Q: A tyrosine set among lysines and an arginine marks this site on integration host factor subunit beta from Cytophagia. The binder is an antibody Fv, numbered sequentially along each chain.

Target: MTKKQLIYRVSKKTGITYKDTELVIEAFLQELVDQWRARVRVAIRGFGTFSWKKQAAKKGRDINRGKTVPIPARMKPVFKPSKQLHS

Starting design: VH: EVQLVESGGGLIQPGGSLRLSCVVSGFTLGNFLMSWIRQAPGKGLEWVSVINRLGSKFYADSVKGRFTISRDSSQNTLYLQMNSLRAEDTAVYYCARITLEDHAWGQGTLVTVSS VL: DIQMTQSPSPLSASVGDRVTITCQASQDDLFFVNWYQQKPGKAPKLLIHDNNKLYAGVPSRFSGSGSGTDFTFTISSLQPEDIATYYCQQDHYDQSTFGGGTKVEIK

Backbone model:
């Protein structure tokens, strides 16, 4: 299911046209991205939490050369689904 | 019980004007997408116009600039003002309430545009 | 604008036959396809919404399938009360388009 199809369903459920629904939903998603990129933890009850996790340094494998290469530590964006979604 | 009843159809000459009404009951008209759909005699269905909950309006290209959708929430009535009527506007006009999982239609009102 | 090309039109079949009606969109930017039944002198009735979901109270002999530009409506075993014209329909943004219709008749 695409973003356009989700917006369409919300439009029909609310009685608000696709264009007006799209405007609000796209603005919401952009705000979510902006806060997430700014390292702000965003929690949406019943949906999930957007945050960052430190990924420790590790070793990878160069399959073409058959050798081990280092992968440095970095911060990764993570999403933790709400437990309410598991029912 | 949801009901939609169209009225105001009739015989009109080309270039004339006519206003259709759709009186609804069993729901609050202003909370829904409301549409006009027409069907020329012996032909298929053609969407005409929609008004949303916020009052935004959209039209088929064939009627833009000539037709205006509107509503009066206090009278639970949807309107279609038709100006500069043409022979090709001859059709049964239906009003409809559109939701995701339920579509309710009226019985239609006939508009005939003929010299 | 999106064009919806519906075929066949018309269609003749016997009671008990499997009936298949196709609808092809001019673009792959569709949201969902709905299917309507219209009997003579009556308003259209929704049968299938969201490509393949039966509307409440619709018999299970009716079904819909498809994605992208190609959509199919099927009556698994034609009944005498299924004589009608069938329309596919889609919304593209806030505009709506119907197919040309398929009149189903008993031969």
């Amino acid at each position: 299911m695409t973003k356009k199809q989700l917006i369409y369903r919300v439009s029909k459920k609310t009685g608000i046209t696709y264009k007006d629904t799209e405007l609000v939903i796209e603005a919401f998603l952009q705000e979510l991205v902006d806060q997430w990129r700014a390292r702000v933890r965003v929690a949406i009850r019943g949906f999930g939490t957007f945050s960052w996790k430190k990924q420790a340094a590790k070793k990878g494998r160069d399959i073409n050369r058959g050798k081990t290469v280092p992968i440095p530590a970095r911060m990764k964006p993570v999403f933790k689904p709400s437990k309410q979604l598991h029912s | 019980e949801v009901q939609l009843v169209e009225s105001g159809g009739g015989l009109i000459q080309p270039g004339g004007s006519l206003r259709l009404s759709c009186v609804v009951s069993g729901f609050t008209l202003g909370n829904f997408l409301m549409s006009w759909i027409r069907q020329a005699p012996g032909k298929g269905l053609e969407w005409v116009s929609v008004i949303n909950r916020l009052g935004s309006k959209f039209y088929a290209d064939s009627v833009k600039g000539r037709f205006t959708i509107s509503r009066d929430s206090s009278q639970n009535t949807l309107y279609l003002q038709m100006n500069s009527l043409r022979a090709e506007d001859t059709a049964v006009y239906y009003c409809a309430r559109i939701t995701l999982e339920d579509h309710a239609w009226g019985q239609g009102t006939l508009v005939t545009v003929s010299s | 604008d999106i064009q919806m090309t519906q075929s066949p039109s018309p269609l003749s079949a016997s009671v008990g036959d499997r009936v298949t009606i196709t609808c092809q969109a001019s673009q792959d930017d569709l949201f969902f396809v709905n299917w309507y039944q219209q009997k003579p002198g009556k308003a259209p009735k929704l049968l299938i919404h969201d490509n393949n979901k039966l509307y409440a109270g619709v018999p299970s002999r009716f079904s819909g399938s498809g994605s992208g530009t190609d959509f199919t409506f099927t009556i698994s075993s034609l009944q005498p009360e299924d004589i009608a014209t069938y329309y596919c329909q889609q919304d593209h943004y806030d505009q709506s388009t119907f197919g040309g219709g398929t009149k189903v008749e008993i031969k």

How do they meet?

A: The structures and binding outcomes here all come from computation, not measurement. That tyrosine, the target's Y8, lies on a helix with K4, R9 and K12, followed by a loop from G15 to T17. The light chain mainly covers the helix and nearby Y18, while the heavy chain covers the loop and reaches back to R9. Each design is compared with the best so far, called the reference.

Q: Does heavy-chain N52T damage the interface?

A: No, it is predicted to benefit binding and becomes the reference. In CDR-H2, N52 packs against the target's I16 and T17 and hydrogen-bonds to T17 and D20. Threonine keeps only the T17 packing. Heavy-chain S56 also loses its bond to D20, while heavy-chain E101 gains a salt bridge to R9. Asparagine's hydrogen bonds appear dispensable.

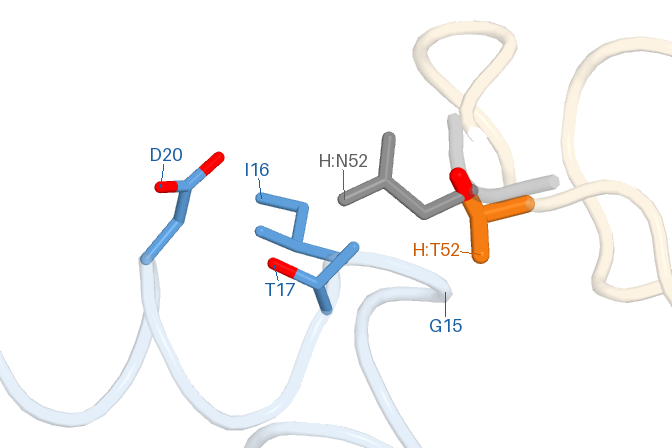
Heavy-chain N52T, with the old side chain gray, the new one orange, and target G15, I16, T17 and D20 blue. Here and below, any dashes link polar atoms that lie close in one sampled model; the discussion ignores those that don't recur across predictions.

Q: Could heavy-chain F58N + light-chain F31I weaken the interaction?

A: Yes, the predicted interaction is weaker, so the reference stands. F58 in CDR-H2 rests on the target's T17. F31 in CDR-L1 lies against K4, Y8 and Y18, and its backbone bonds to Q5. Neither replacement holds a steady contact. Lost aromatic packing may be responsible, but neither mutation can be blamed individually.

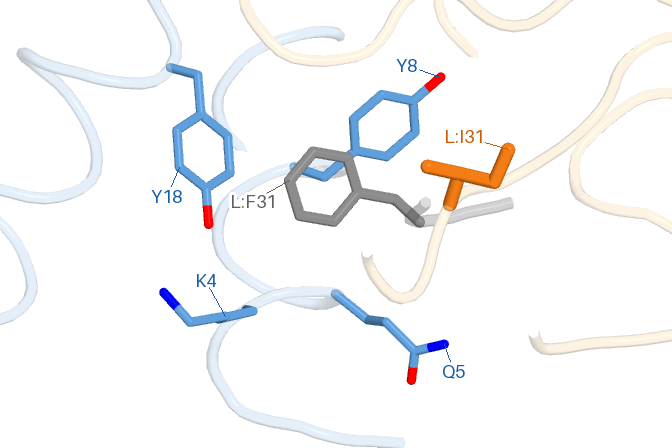
Light-chain F31I beside target K4, Q5, Y8 and Y18.

Q: Would heavy-chain N31R leave binding unaffected?

A: Yes, essentially, according to the prediction, and it is not kept. This CDR-H1 asparagine has no steady contact, and even the longer arginine only grazes the target's T14.

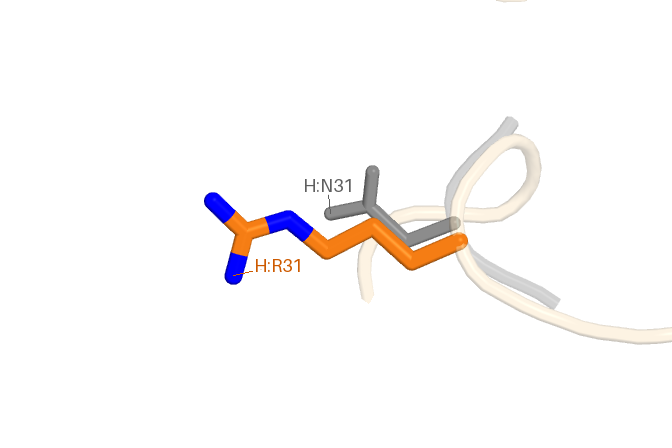
Heavy-chain N31R, with no target residue close enough to draw.

Q: Does heavy-chain K57T+T99R harm the interface?

A: No, modelled binding improves, and both mutations enter the reference. Position 57 in CDR-H2 has no steady contact either way. In CDR-H3, T99 has none, but arginine reaches the backbone of the target's K13 with a hydrogen bond. That is a plausible source of the gain, though the two mutations are not separated.

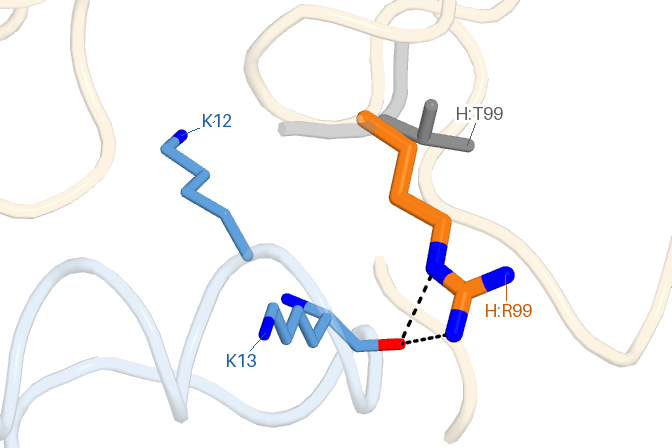
Heavy-chain T99R beside target K12 and K13.

Q: Could light-chain D94T weaken the interaction?

A: Yes, it is expected to weaken it greatly and is dropped. D94 in CDR-L3 fits against the target's T17 and Y18 and hydrogen-bonds to the Y18 backbone. Threonine holds none of this, and heavy-chain T52 loses T17 too. A carboxylate accepts hydrogen bonds from backbone amides well, so aspartate probably anchors this end of the loop.

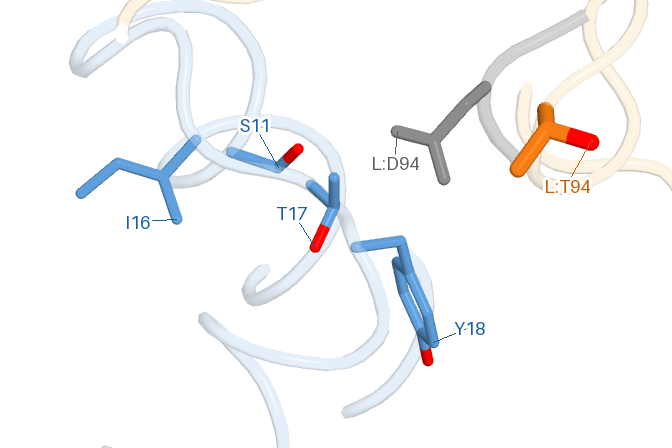
Light-chain D94T beside target S11, I16, T17 and Y18.

Q: Is binding indifferent to heavy-chain S56H?

A: Yes, predicted binding is about the same, so serine stays. It only brushes the target's T17, whereas the histidine ring packs against it. The extra contact brings no evident benefit.

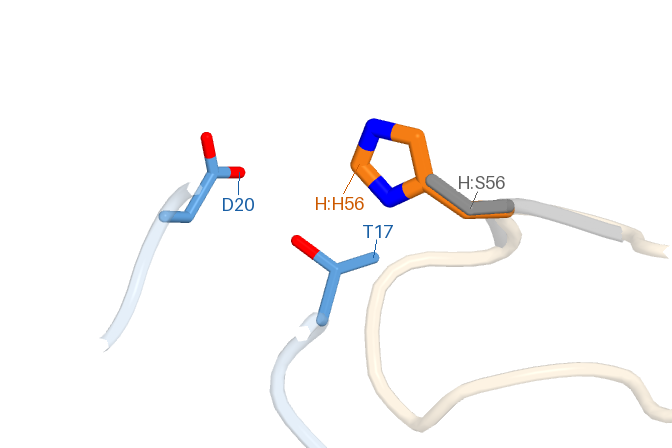
Heavy-chain S56H beside target T17 and D20.

Q: Is light-chain D91K damaging?

A: Yes, computed binding suffers, and aspartate stays. D91 in CDR-L3 hydrogen-bonds to the target's Y8, forms a salt bridge with K12, and packs against both. Lysine retains only the Y8 packing. Light-chain Y93 and D94 pick up bonds to K12, but these apparently cannot offset placing a positive charge beside it.

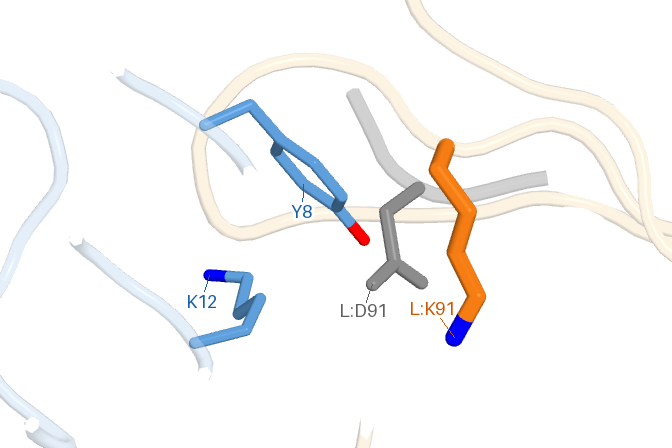
Light-chain D91K beside target Y8 and K12.

Q: Could heavy-chain R99D loosen the interaction?

A: Yes, the model weakens it sharply, so arginine remains. The bond to the target's K13 backbone disappears, and aspartate hardly reaches K12. Heavy-chain R53 shifts from the T14 backbone toward K12 and K13, while heavy-chain L33 and T52 lose their packing on the target loop. An acid might seem suited to nearby lysines, but this position seems to need a long hydrogen-bond donor.

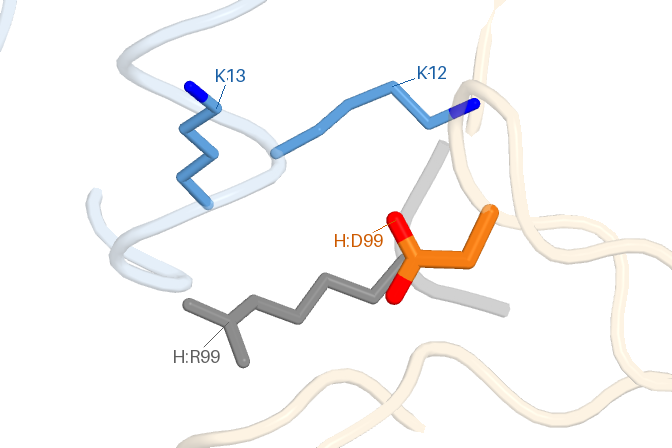
Heavy-chain R99D beside target K12 and K13.

Q: Would heavy-chain L100Y leave binding unchanged?

A: No, predicted binding drops, and the reference keeps leucine. L100 in CDR-H3 lies against the target's R9, K12 and K13, whose long side chains offer nonpolar surface. Tyrosine hydrogen-bonds to R9 but gives up K12. Meanwhile R9 loses its salt bridge with heavy-chain E101 and sits near the like-charged light-chain K53. These surrounding changes may matter more than the ring itself.

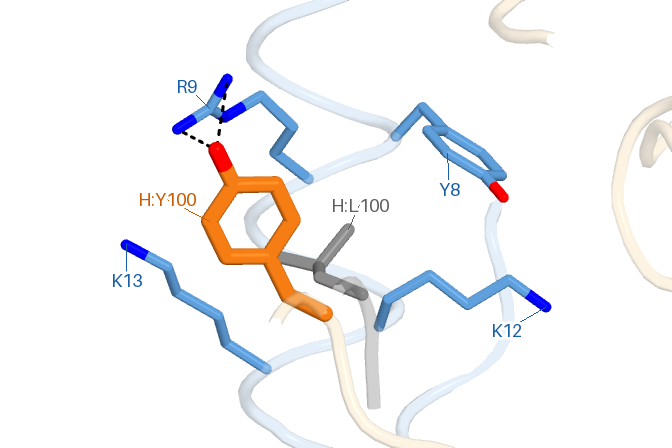
Heavy-chain L100Y beside target Y8, R9, K12 and K13.

Q: Does heavy-chain R53P+R99K damage the interface?

A: Yes, binding is predicted to suffer badly, and both are discarded. In the reference, R53 of CDR-H2 bonds to the target's T14 backbone and pairs backbone to backbone with G15, while R99 bonds to the K13 backbone. The mutant cannot be placed reliably on the target, so its contacts are unknown. Proline lacks a backbone NH and lysine has less reach than arginine, so either could contribute.

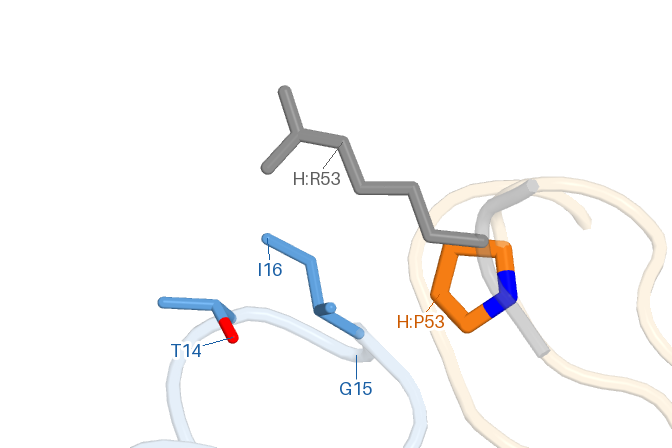
Heavy-chain R53P beside target T14, G15 and I16.

Q: Could heavy-chain T52G weaken the interaction?

A: Unlikely; it is expected to strengthen it, and this becomes the reference. Threonine packs against the target's T17, whereas glycine only skims G15 and T17. Its heavy-chain neighbours gain instead: L33 meets T17, R53 meets I16, and S56 bonds to D20 again, although E101 loses its bridge to R9. Removing the side chain plausibly lets the loops settle together.

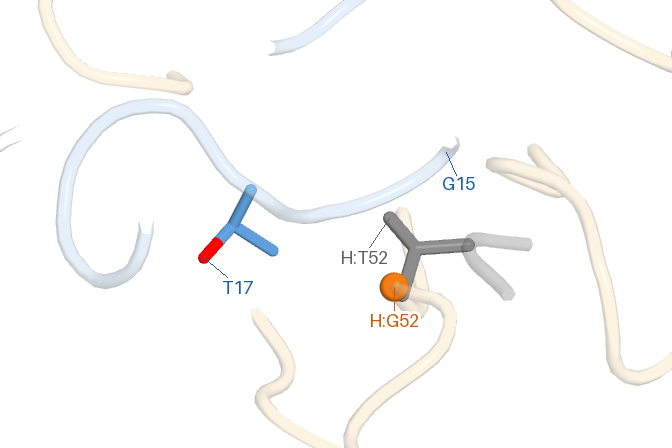
Heavy-chain T52G beside target G15 and T17.

Q: Does light-chain F31M leave binding where it is?

A: Yes, modelled binding is essentially unaffected, and the mutation is not adopted. Methionine reproduces the packing against the target's K4, Y8 and Y18 and the backbone bond to Q5, and light-chain D29 gains a salt bridge to K4. A flexible nonpolar side chain can apparently stand in for the ring.

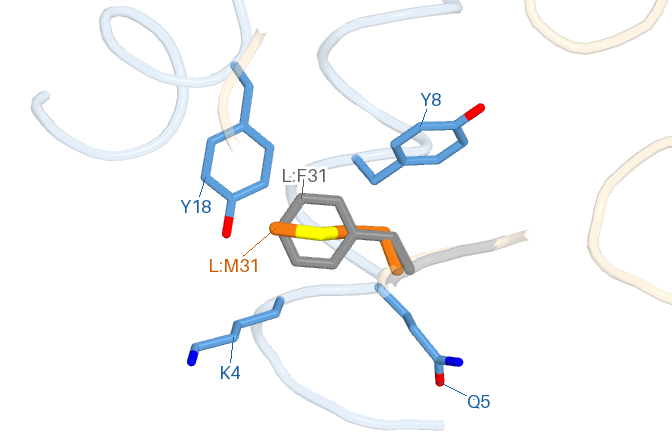
Light-chain F31M beside target K4, Q5, Y8 and Y18.

Q: Does heavy-chain G52S hurt the interface?

A: Yes, predicted binding suffers, so glycine stays. Serine makes the same faint contact with the target's G15 and T17, but the neighbouring contacts gained with glycine, to T17, I16 and D20, all disappear. With glycine beating threonine and serine, and threonine beating asparagine, this spot seems to reward leaving room.

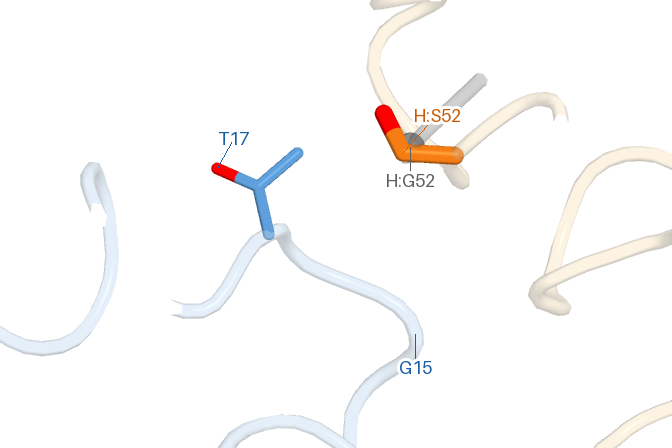
Heavy-chain G52S beside target G15 and T17.

Q: Could heavy-chain N31R weaken the interaction now that heavy-chain 52 is glycine?

A: Unlikely; computed binding stays similar, and the reference is unchanged. Asparagine and arginine both just graze the target's T14 and G15, suggesting that this position is peripheral.

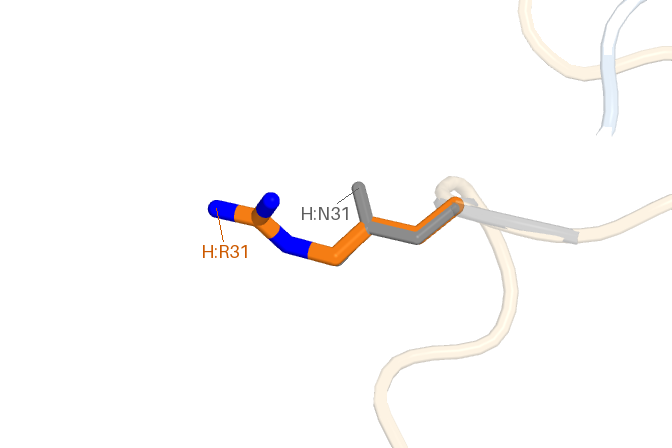
Heavy-chain N31R, with no target residue near enough to show.

Q: Would heavy-chain L100Y leave binding unaffected in this reference?

A: Yes, here the prediction is about level, though leucine stays. Tyrosine now preserves the packing against the target's R9, K12 and K13 and adds a backbone-to-backbone bond with K12. This reference also has no heavy-chain E101 salt bridge to lose. The cost of tyrosine thus appears to depend on its surroundings.

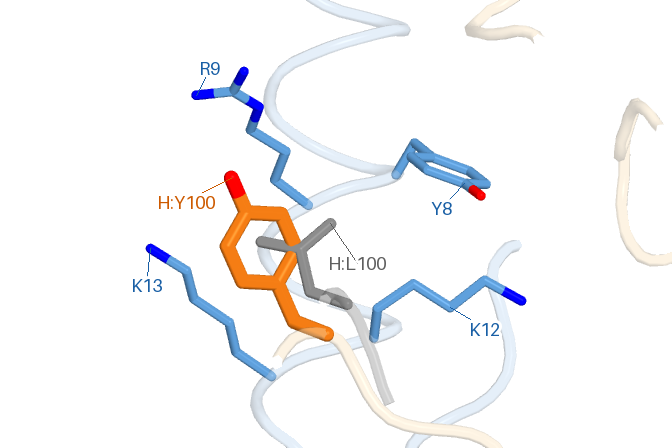
Heavy-chain L100Y beside target Y8, R9, K12 and K13.

Q: Does light-chain F31V damage the interface?

A: No, binding is predicted to hold, though the mutation is not kept. Valine loses the packing against the target's K4, Y8 and Y18 and the bond to Q5, so the contacts do not explain this outcome. It casts some suspicion on heavy-chain F58N in the earlier pair, although that design used isoleucine and a different reference.

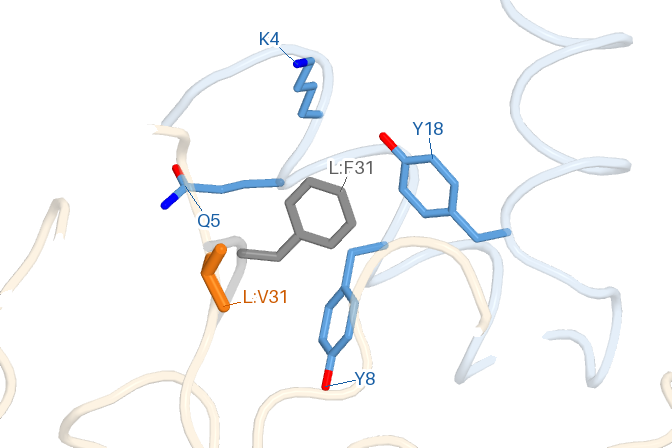
Light-chain F31V beside target K4, Q5, Y8 and Y18.

Q: Could light-chain L30G weaken the interaction?

A: Unlikely; modelled binding stays similar, and the reference stands. This CDR-L1 leucine has no steady contact. Glycine gains a backbone hydrogen bond to the target's Q5, with no clear benefit.

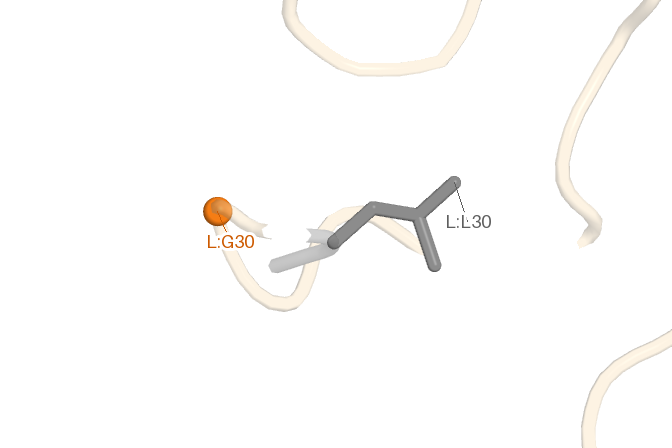
Light-chain L30G, with no target residue close enough to draw.

Q: Which design is best overall?

A: The one carrying heavy-chain N52G+K57T+T99R relative to the start. Its predicted binding is far better, and confidence in its modelled interface is moderate.

Final design: VH: EVQLVESGGGLIQPGGSLRLSCVVSGFTLGNFLMSWIRQAPGKGLEWVSVIGRLGSTFYADSVKGRFTISRDSSQNTLYLQMNSLRAEDTAVYYCARIRLEDHAWGQGTLVTVSS VL: DIQMTQSPSPLSASVGDRVTITCQASQDDLFFVNWYQQKPGKAPKLLIHDNNKLYAGVPSRFSGSGSGTDFTFTISSLQPEDIATYYCQQDHYDQSTFGGGTKVEIK

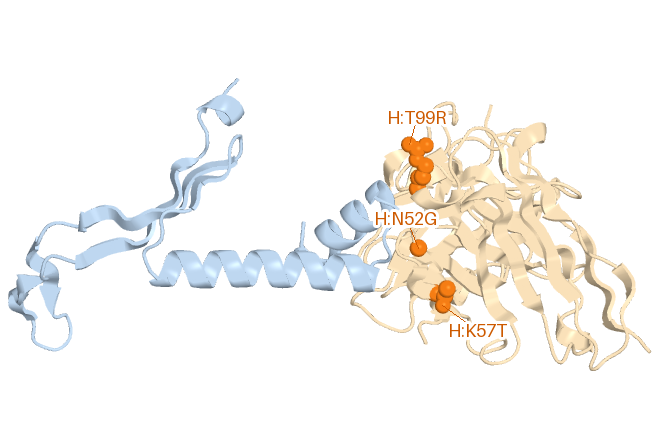
The final complex, with the target pale blue, the binder pale orange, and side chains that differ from the start as orange spheres.

Q: What does this target want from a binder?

A: The predictions favor hydrogen bonds to its backbone from K13 to K19, plus an acid facing K12. On the light chain, that means aspartate at 94 for the Y18 backbone and at 91 for K12. On the heavy chain, they favor arginine at 99 for the K13 backbone and glycine at 52, leaving room for L33, R53 and S56 to engage the target.

Heavy-chain 100 suits leucine against the target's R9, K12 and K13, with tyrosine at best a match. Heavy-chain R53 and F58 look worth keeping, though neither is changed alone. Light-chain 31 tolerates phenylalanine, methionine or valine, and the mutations at heavy-chain 31 and 56 and light-chain 30 make little difference.

The predictions argue against a side chain at heavy-chain 52, aspartate at heavy-chain 99, the heavy-chain R53P+R99K pair, lysine at light-chain 91 and threonine at light-chain 94. Although the site is rich in positive charge, an acid appears to help only where its geometry fits.